The target is a *Pseudomonas* type II toxin-antitoxin system toxin of the RelE/ParE family: MSKKKYTVILANTAQFSIENQIQFLAGHAPTEVSQAAAYGHVMPLVDQVVSLLGAAPNAYPVAPELAKLGITKFRRLLVENFRVFYEVNELSLTVTVILFINQRQSVERALVDYAILGSLP

The starting binder is a nanobody, numbered sequentially along its chain: QVQLVQSGGGLVQAGGSLRLSCAASVRPIFLYTVGWYRQAPGKQRELVADIDPLGSTNYADSGKGRFTISRDNAKNTVYLQMNRLKPEDTAVYYCHAYLRLFPPDEAWGQGTQVTVSS

Predicted starting complex, target first:
Amino acid sequence: MSKKKYTVILANTAQFSIENQIQFLAGHAPTEVSQAAAYGHVMPLVDQVVSLLGAAPNAYPVAPELAKLGITKFRRLLVENFRVFYEVNELSLTVTVILFINQRQSVERALVDYAILGSLP
Amino acid sequence: QVQLVQSGGGLVQAGGSLRLSCAASVRPIFLYTVGWYRQAPGKQRELVADIDPLGSTNYADSGKGRFTISRDNAKNTVYLQMNRLKPEDTAVYYCHAYLRLFPPDEAWGQGTQVTVSS
């Protein structure tokens, strides 16, 4: 009775960042094979993230990169070479993923790039 | 939201061929499972063929061996090649794109009439 199950939602920013990761991994001159391989690499990781966060979203730390900027509401999950930023709403039992980015990407730049693209009403 | 614009279709004699096109914009089509559906008057919309991001295809029995779904990612377009057409293939054909996310992104094309005369 103490175990909570959370509904995991990908915000538009997370959706765009996942799509961009797939396109980046497919390469500058993508082929059918490279696009299929990139999709087949990234989407199982997305499934793993949804499963992990649905079960135990509080098991992962507050995102240190964002805490340095004064933003403490987001947590960070690491999967392979990717960083996943999300927030937890305990009243609605909802996890909202806001970014799925490579460990080499700037989180500051990603917040600007994807928030502009994904935050318009 | 992916946006889908259909072209192709029209009137053709039995035994003839048509190629339907479903051109996507805003989003890259290779991320989507894209299906062709058809709806004859008074009937429910039914799947004809689909192709997933991995390139795997599936065909309904009604068009198996006669219809071929394909994708050109450079043109961001999915095609349905329909050969050896029969009068019972007469319907409005719709393309559908589905990207499994949380929640999913999906869209339908506007529909195109295919009429096969005997």

The site spans two target helices and a strand. The nanobody's CDR1 loop lies along the helix carrying Phe16, Glu19 and Ile22. CDR2 meets the other helix at Tyr39, while CDR3 reaches Asp47 on that helix and Leu10 on the strand. All structures and binding effects here are computed rather than measured.

## Mutant 1: CDR1 and CDR3

Benchmarked against the starting design, our first reference, Pro28Thr + Leu31Trp + Phe102Leu ranks far lower for predicted binding. In the reference, binder Pro28 grazes target Gln23, Leu31 rests on target Glu19 and Ile22, and Phe102 lies against target Leu10 and Val50. The mutant has no reliable pose. Tryptophan may be too bulky, but the three effects cannot be separated.

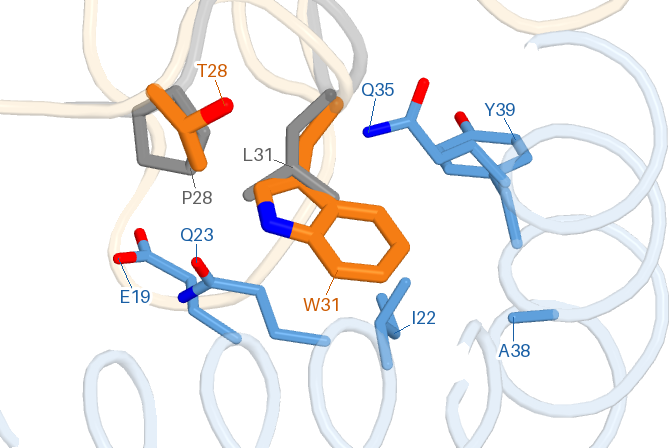
Leu31Trp and Pro28Thr, laid onto the reference pose near target Glu19, Ile22 and Gln23, with old side chains gray, new ones orange and target residues blue. Dashes in these pictures mark polar contacts in a single prediction; the text goes by what most predictions agree on, which may be fewer bonds.

## Mutant 2: position 102

Phe102Tyr is predicted to help binding. This CDR3 residue keeps its backbone hydrogen bond to target Leu10 and its packing on Leu10 and Val50. Tyrosine also reaches target Val46 and hydrogen-bonds to Asp47, so its hydroxyl probably suits a greasy patch with an acidic rim. This becomes the reference.

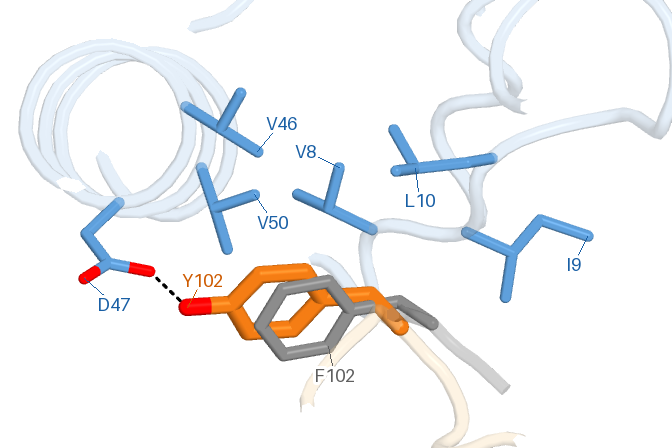
Phe102Tyr with target Leu10, Val46, Asp47 and Val50.

## Mutant 3: positions 27, 28 and 31

Predicted affinity after Arg27Met + Pro28Gly + Leu31Val turns out far lower, with no convincing placement of the binder. Its Arg27 normally leans on target Phe16 and forms a salt bridge with Glu19. Methionine cannot supply that charge, while glycine may loosen CDR1 and valine shortens its reach.

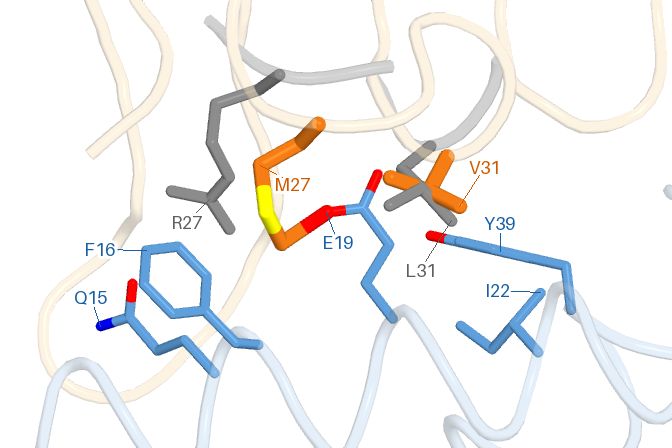
Leu31Val and Arg27Met with target Phe16, Glu19 and Ile22.

## Mutant 4: position 53

Against the reference, Pro53Glu ranks far lower for predicted binding. In CDR2, Pro53 sits against target Tyr39, a favorable pairing of proline with an aromatic ring. Glutamate gives no dependable pose, perhaps because it replaces a compact, rigid residue with a flexible, charged one.

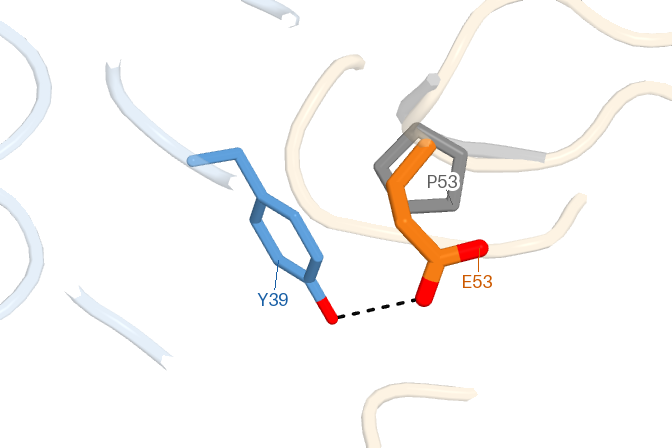
Pro53Glu beside target Tyr39.

## Mutant 5: position 53 again

Pro53Phe is predicted to hurt binding badly. Phenylalanine could in principle stack on target Tyr39, yet the model cannot settle on a complex. Charge alone therefore seems insufficient to explain this position, and proline's size or backbone shape may matter more.

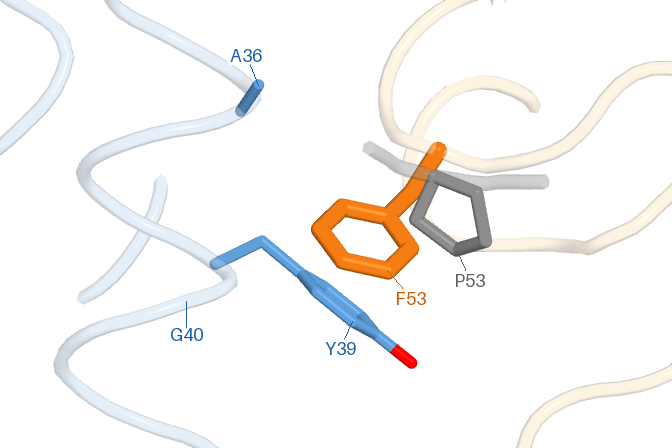
Pro53Phe with target Ala36, Tyr39 and Gly40.

## Mutant 6: position 105

Computed affinity following Asp105Asn comes out higher. The CDR3 aspartate has no lasting target contact, and asparagine only brushes target Gln15. Elsewhere, binder Arg27, Pro28 and Leu101 gain packing on target Glu19, Gln23 and Met43, respectively. Removing a negative charge may help at a site with several acidic residues. The change is carried forward.

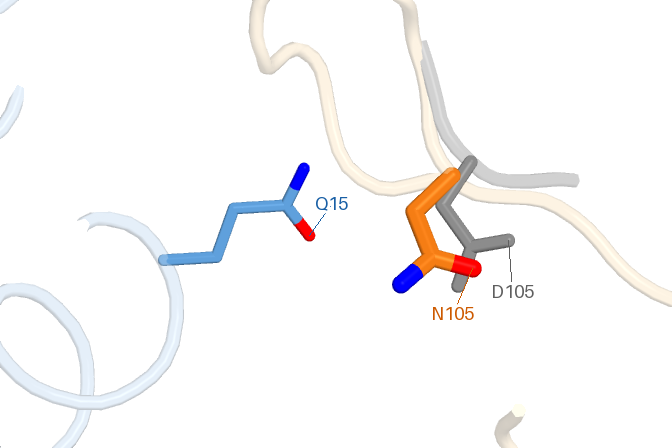
Asp105Asn near target Gln15.

## Mutant 7: all three loops

Compared with the reference, Arg27Glu + Leu54Val + Leu101Asn ranks far lower for predicted binding. The binder shifts, and Glu27 lies by target Asn12, with the salt bridge to Glu19 gone. Binder Val54 keeps target Ala36 and adds Tyr39, while Asn101 loses leucine's contacts. Repulsion from target Glu19 is plausible, but this mutant does not isolate it.

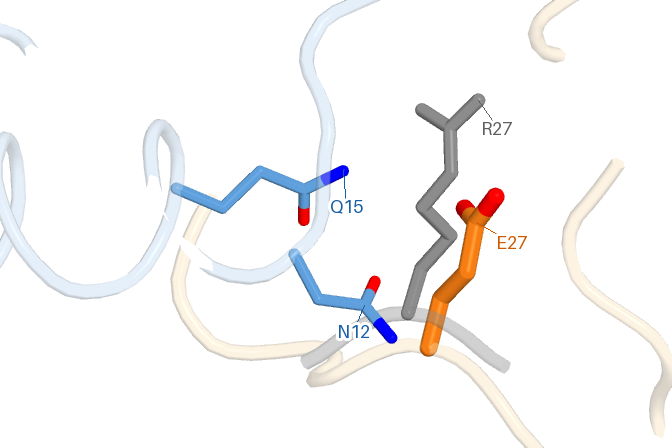
Arg27Glu near target Asn12 and Gln15, with the old binder laid onto the new pose.

## Mutant 8: positions 30, 100 and 103

Phe30Leu + Arg100Lys + Pro103Gly is expected to weaken binding sharply, and yields no trustworthy pose. In the reference, binder Phe30 covers target Ile22, Gln23 and Gln35, Arg100 pairs with target Asp47, and Pro103 skims target Ile9. A smaller side chain, a differently shaped positive group and a looser loop could each contribute.

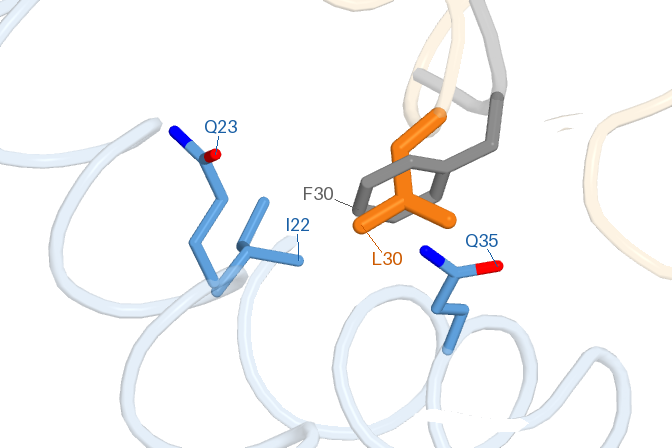
Phe30Leu laid onto the reference pose by target Ile22, Gln23 and Gln35.

## Mutant 9: position 101

Predicted affinity with Leu101Asn alone turns out higher. Leucine in this CDR3 position touches target Leu10, Gln15 and Met43, whereas asparagine keeps only Gln15, and CDR1 loses some packing too. The contacts do not explain the gain. This becomes the reference, and suggests that mutant 7 suffered from its other changes or their combination.

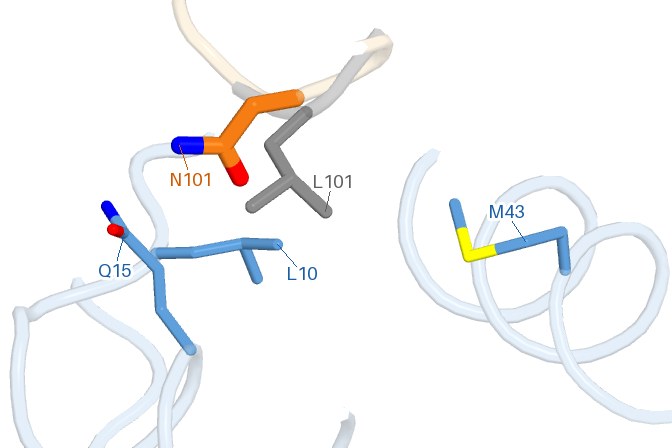
Leu101Asn with target Leu10, Gln15 and Met43.

## Mutant 10: along CDR3

Benchmarked against the reference, Leu99Val + Tyr102Phe + Pro104Gly ranks higher for predicted binding. Binder Val99 only grazes target Gln15, and position 104 still makes no lasting contact. Phe102 gives up its hydrogen bonds to target Leu10 and Asp47 but spreads across Val8, Ile9, Leu10, Val46 and Val50.

Other binder residues take over the polar work: Asn101 hydrogen-bonds to target Asp47, and Asn105 to target Gln15 and the Leu10 backbone. The framework's Arg71 loses its salt bridge with target Glu32. Glycine may let the loop settle differently, though no single change can take the credit. All three are carried forward.

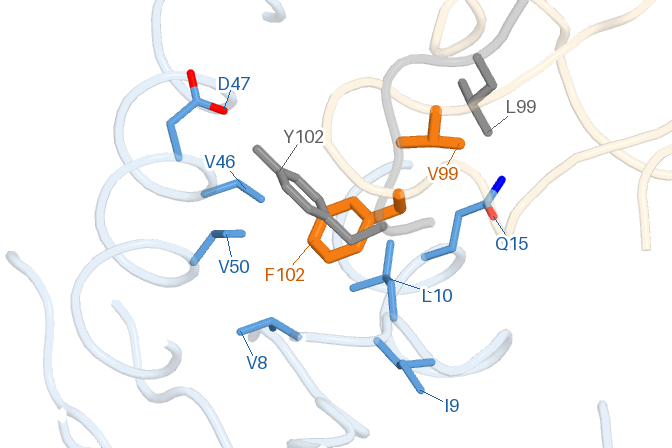
Tyr102Phe and Leu99Val with target Val8, Ile9, Leu10, Gln15, Val46, Asp47 and Val50.

## Mutant 11: positions 28, 30 and 31

Pro28Asp + Phe30Ala + Leu31Tyr is predicted to hurt binding severely, leaving the pose unresolved. All three CDR1 positions touch target Glu19 in the reference, where Leu31 also reaches target Gln15, Tyr39 and Met43. Aspartate may repel the glutamate, alanine removes a broad packing surface, and tyrosine may crowd the space between the helices.

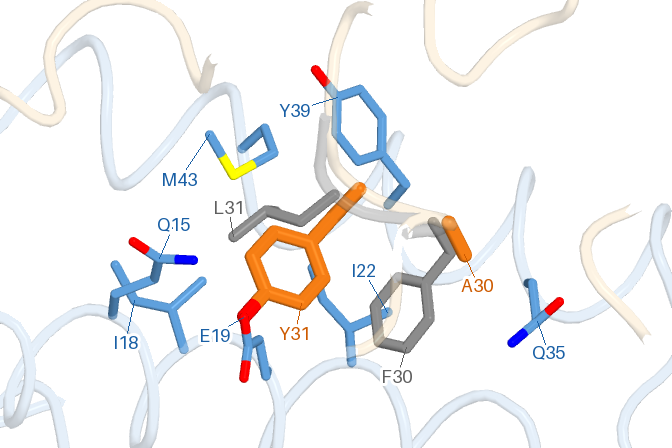
Leu31Tyr and Phe30Ala laid onto the reference pose near target Glu19, Ile22, Tyr39 and Met43.

## Mutant 12: back to position 101

Modelled affinity after Asn101Ile is far lower. Isoleucine trades the hydrogen bond to target Asp47 for packing on Leu10, Met43 and Val46. The pose shifts, and binder Phe102 loses target Val8, Ile9 and Val46. With asparagine outranking both leucine and isoleucine, a small polar residue seems to fit best, perhaps by leaving the hydrophobic patch to its neighbor.

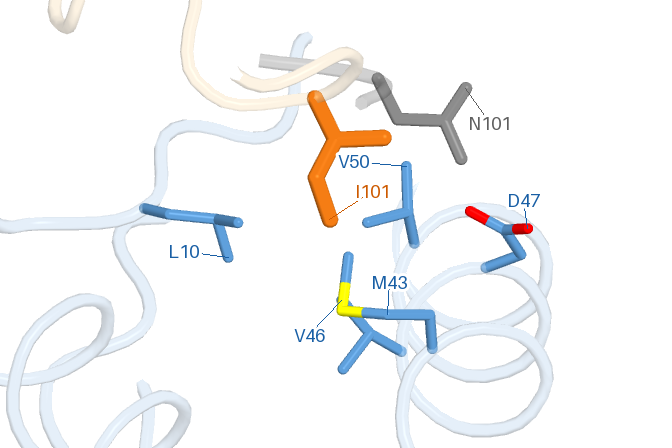
Asn101Ile with target Leu10, Met43, Val46 and Asp47.

## Mutant 13: position 100

Next to the reference, Arg100Tyr ranks far lower for predicted binding. The CDR3 salt bridge to target Asp47 disappears, and tyrosine makes only glancing contact with Tyr39, Met43 and Asp47. Binder Phe102 and Asn105 also lose contacts with the target strand, suggesting that the charge pair helps position the whole loop.

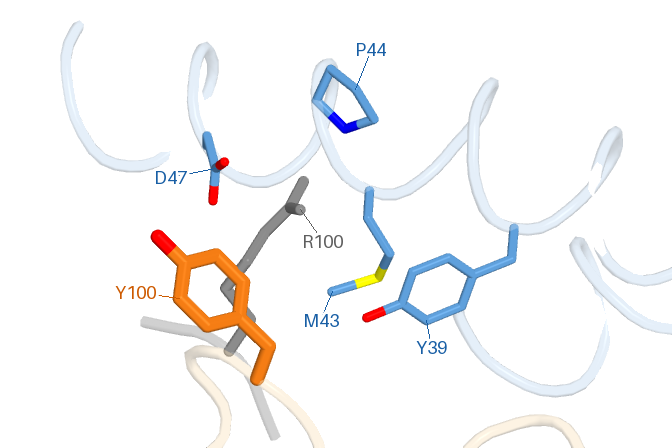
Arg100Tyr with target Tyr39, Met43 and Asp47.

## Mutant 14: position 27

Arg27Asn is expected to hurt binding greatly. The binder shifts, and asparagine touches target Asn12 and hydrogen-bonds to Gln15, in place of arginine's hold on Phe16 and Glu19. Binder Phe30 and Leu31 lose contacts as well. Arginine's length and charge probably keep CDR1 in register along this helix.

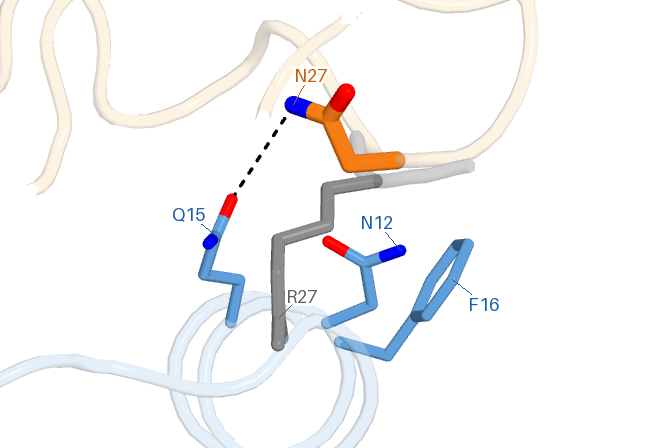
Arg27Asn with target Asn12, Gln15 and Phe16, the old binder laid onto the new pose.

## Mutant 15: positions 27, 30 and 32

Predicted affinity following Arg27Pro + Phe30Leu + Tyr32Phe turns out far lower. In a displaced pose, binder Pro27 sits by target Asn12 and Gln15, and Leu30 retains only target Glu19. Binder Phe32 touches target Gln15 but lacks tyrosine's hydrogen bond to it. The missing arginine might be enough to explain this, though the other changes also cost contacts.

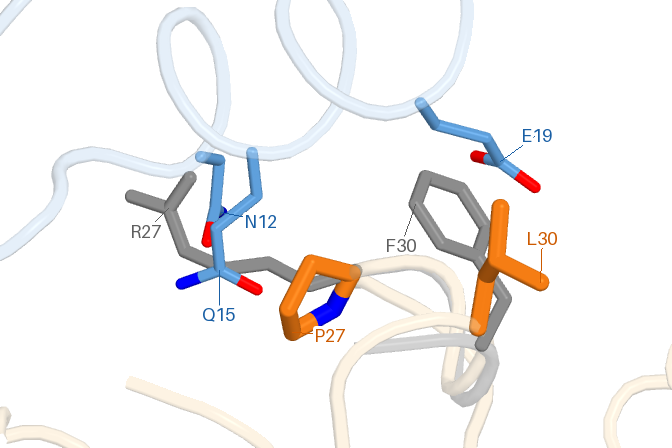
Arg27Pro and Phe30Leu near target Asn12, Gln15 and Glu19, with the old binder laid onto the new pose.

## Mutant 16: position 54

Benchmarked against the reference, Leu54Ile ranks about equally for predicted binding. Both side chains rest on target Ala36 and Tyr39, so this part of CDR2 seems to accept either hydrophobic shape. The reference keeps leucine.

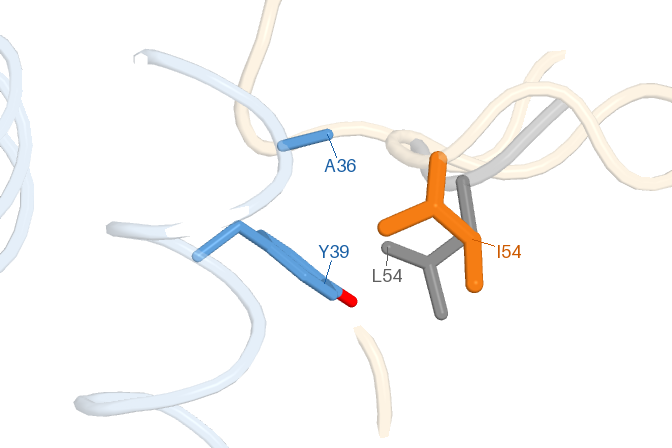
Leu54Ile with target Ala36 and Tyr39.

## Mutant 17: positions 27, 30 and 32 again

Arg27Asn + Phe30Asp + Tyr32Ala is predicted to weaken binding greatly, and no credible complex emerges. Beyond removing the binder's arginine, it strips CDR1 of the rings that meet target Ile22 and Gln15. It also puts an acid where the reference touches target Glu19, which likely adds to the cost.

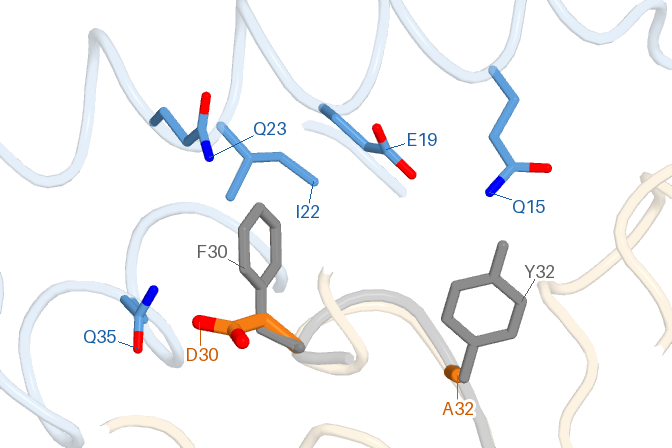
Phe30Asp and Tyr32Ala laid onto the reference pose by target Gln15, Glu19, Ile22 and Gln23.

## Mutant 18: back to position 53

Computed affinity with Pro53Leu comes out far lower. Proline's contact with target Tyr39 gives way to an uncertain pose. Acidic, aromatic and aliphatic replacements have now fared alike, which points to proline's compact ring or its constraint on the CDR2 backbone.

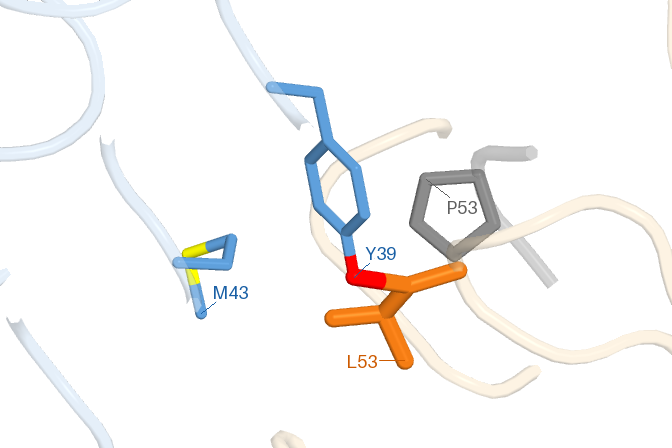
Pro53Leu with target Tyr39 and Met43.

## Mutant 19: position 31

Against the reference, Leu31Val ranks far lower for predicted binding. Valine touches target Glu19 and Ile22 but loses Gln15, Tyr39 and Met43. Binder Phe102 also slips off target Val8, Ile9 and Val50. Leucine's extra length appears to let CDR1 bridge the two helices.

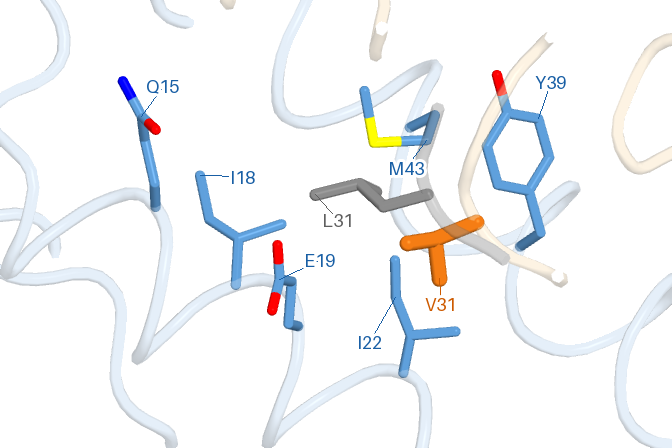
Leu31Val with target Gln15, Glu19, Ile22, Tyr39 and Met43.

## What this target wants

The best design is mutant 10, with a confidently modelled interface and far better predicted binding than the start: QVQLVQSGGGLVQAGGSLRLSCAASVRPIFLYTVGWYRQAPGKQRELVADIDPLGSTNYADSGKGRFTISRDNAKNTVYLQMNRLKPEDTAVYYCHAYVRNFPGNEAWGQGTQVTVSS

It carries Leu99Val + Leu101Asn + Pro104Gly + Asp105Asn, all in CDR3, with position 102 back at phenylalanine.

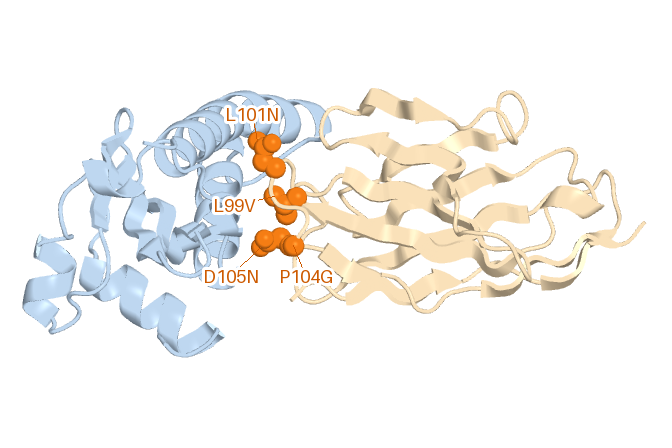
The final complex, with the target pale blue, the binder pale orange and side chains that differ from the start as orange spheres.

The predictions favor binder arginines at 27 and 100, paired with target Glu19 and Asp47. Along the helices, they favor leucine's reach at binder position 31, proline at 53 against target Tyr39, and leucine or isoleucine at 54. Binder Phe30 and Tyr32 also look worth keeping, though neither was changed alone.

In CDR3, they favor an aromatic ring at 102 on the patch around target Leu10, Val46 and Val50. Tyrosine ranks higher in the original loop, while phenylalanine serves in the final one. Asparagines at binder positions 101 and 105 supply the surrounding hydrogen bonds.

The predictions argue against removing either arginine, replacing Pro53, shortening Leu31, putting a hydrophobic residue at 101 or leaving an acid at 105. Every mutant that alters CDR1 ranks far lower, so they favor preserving that loop and refining CDR3.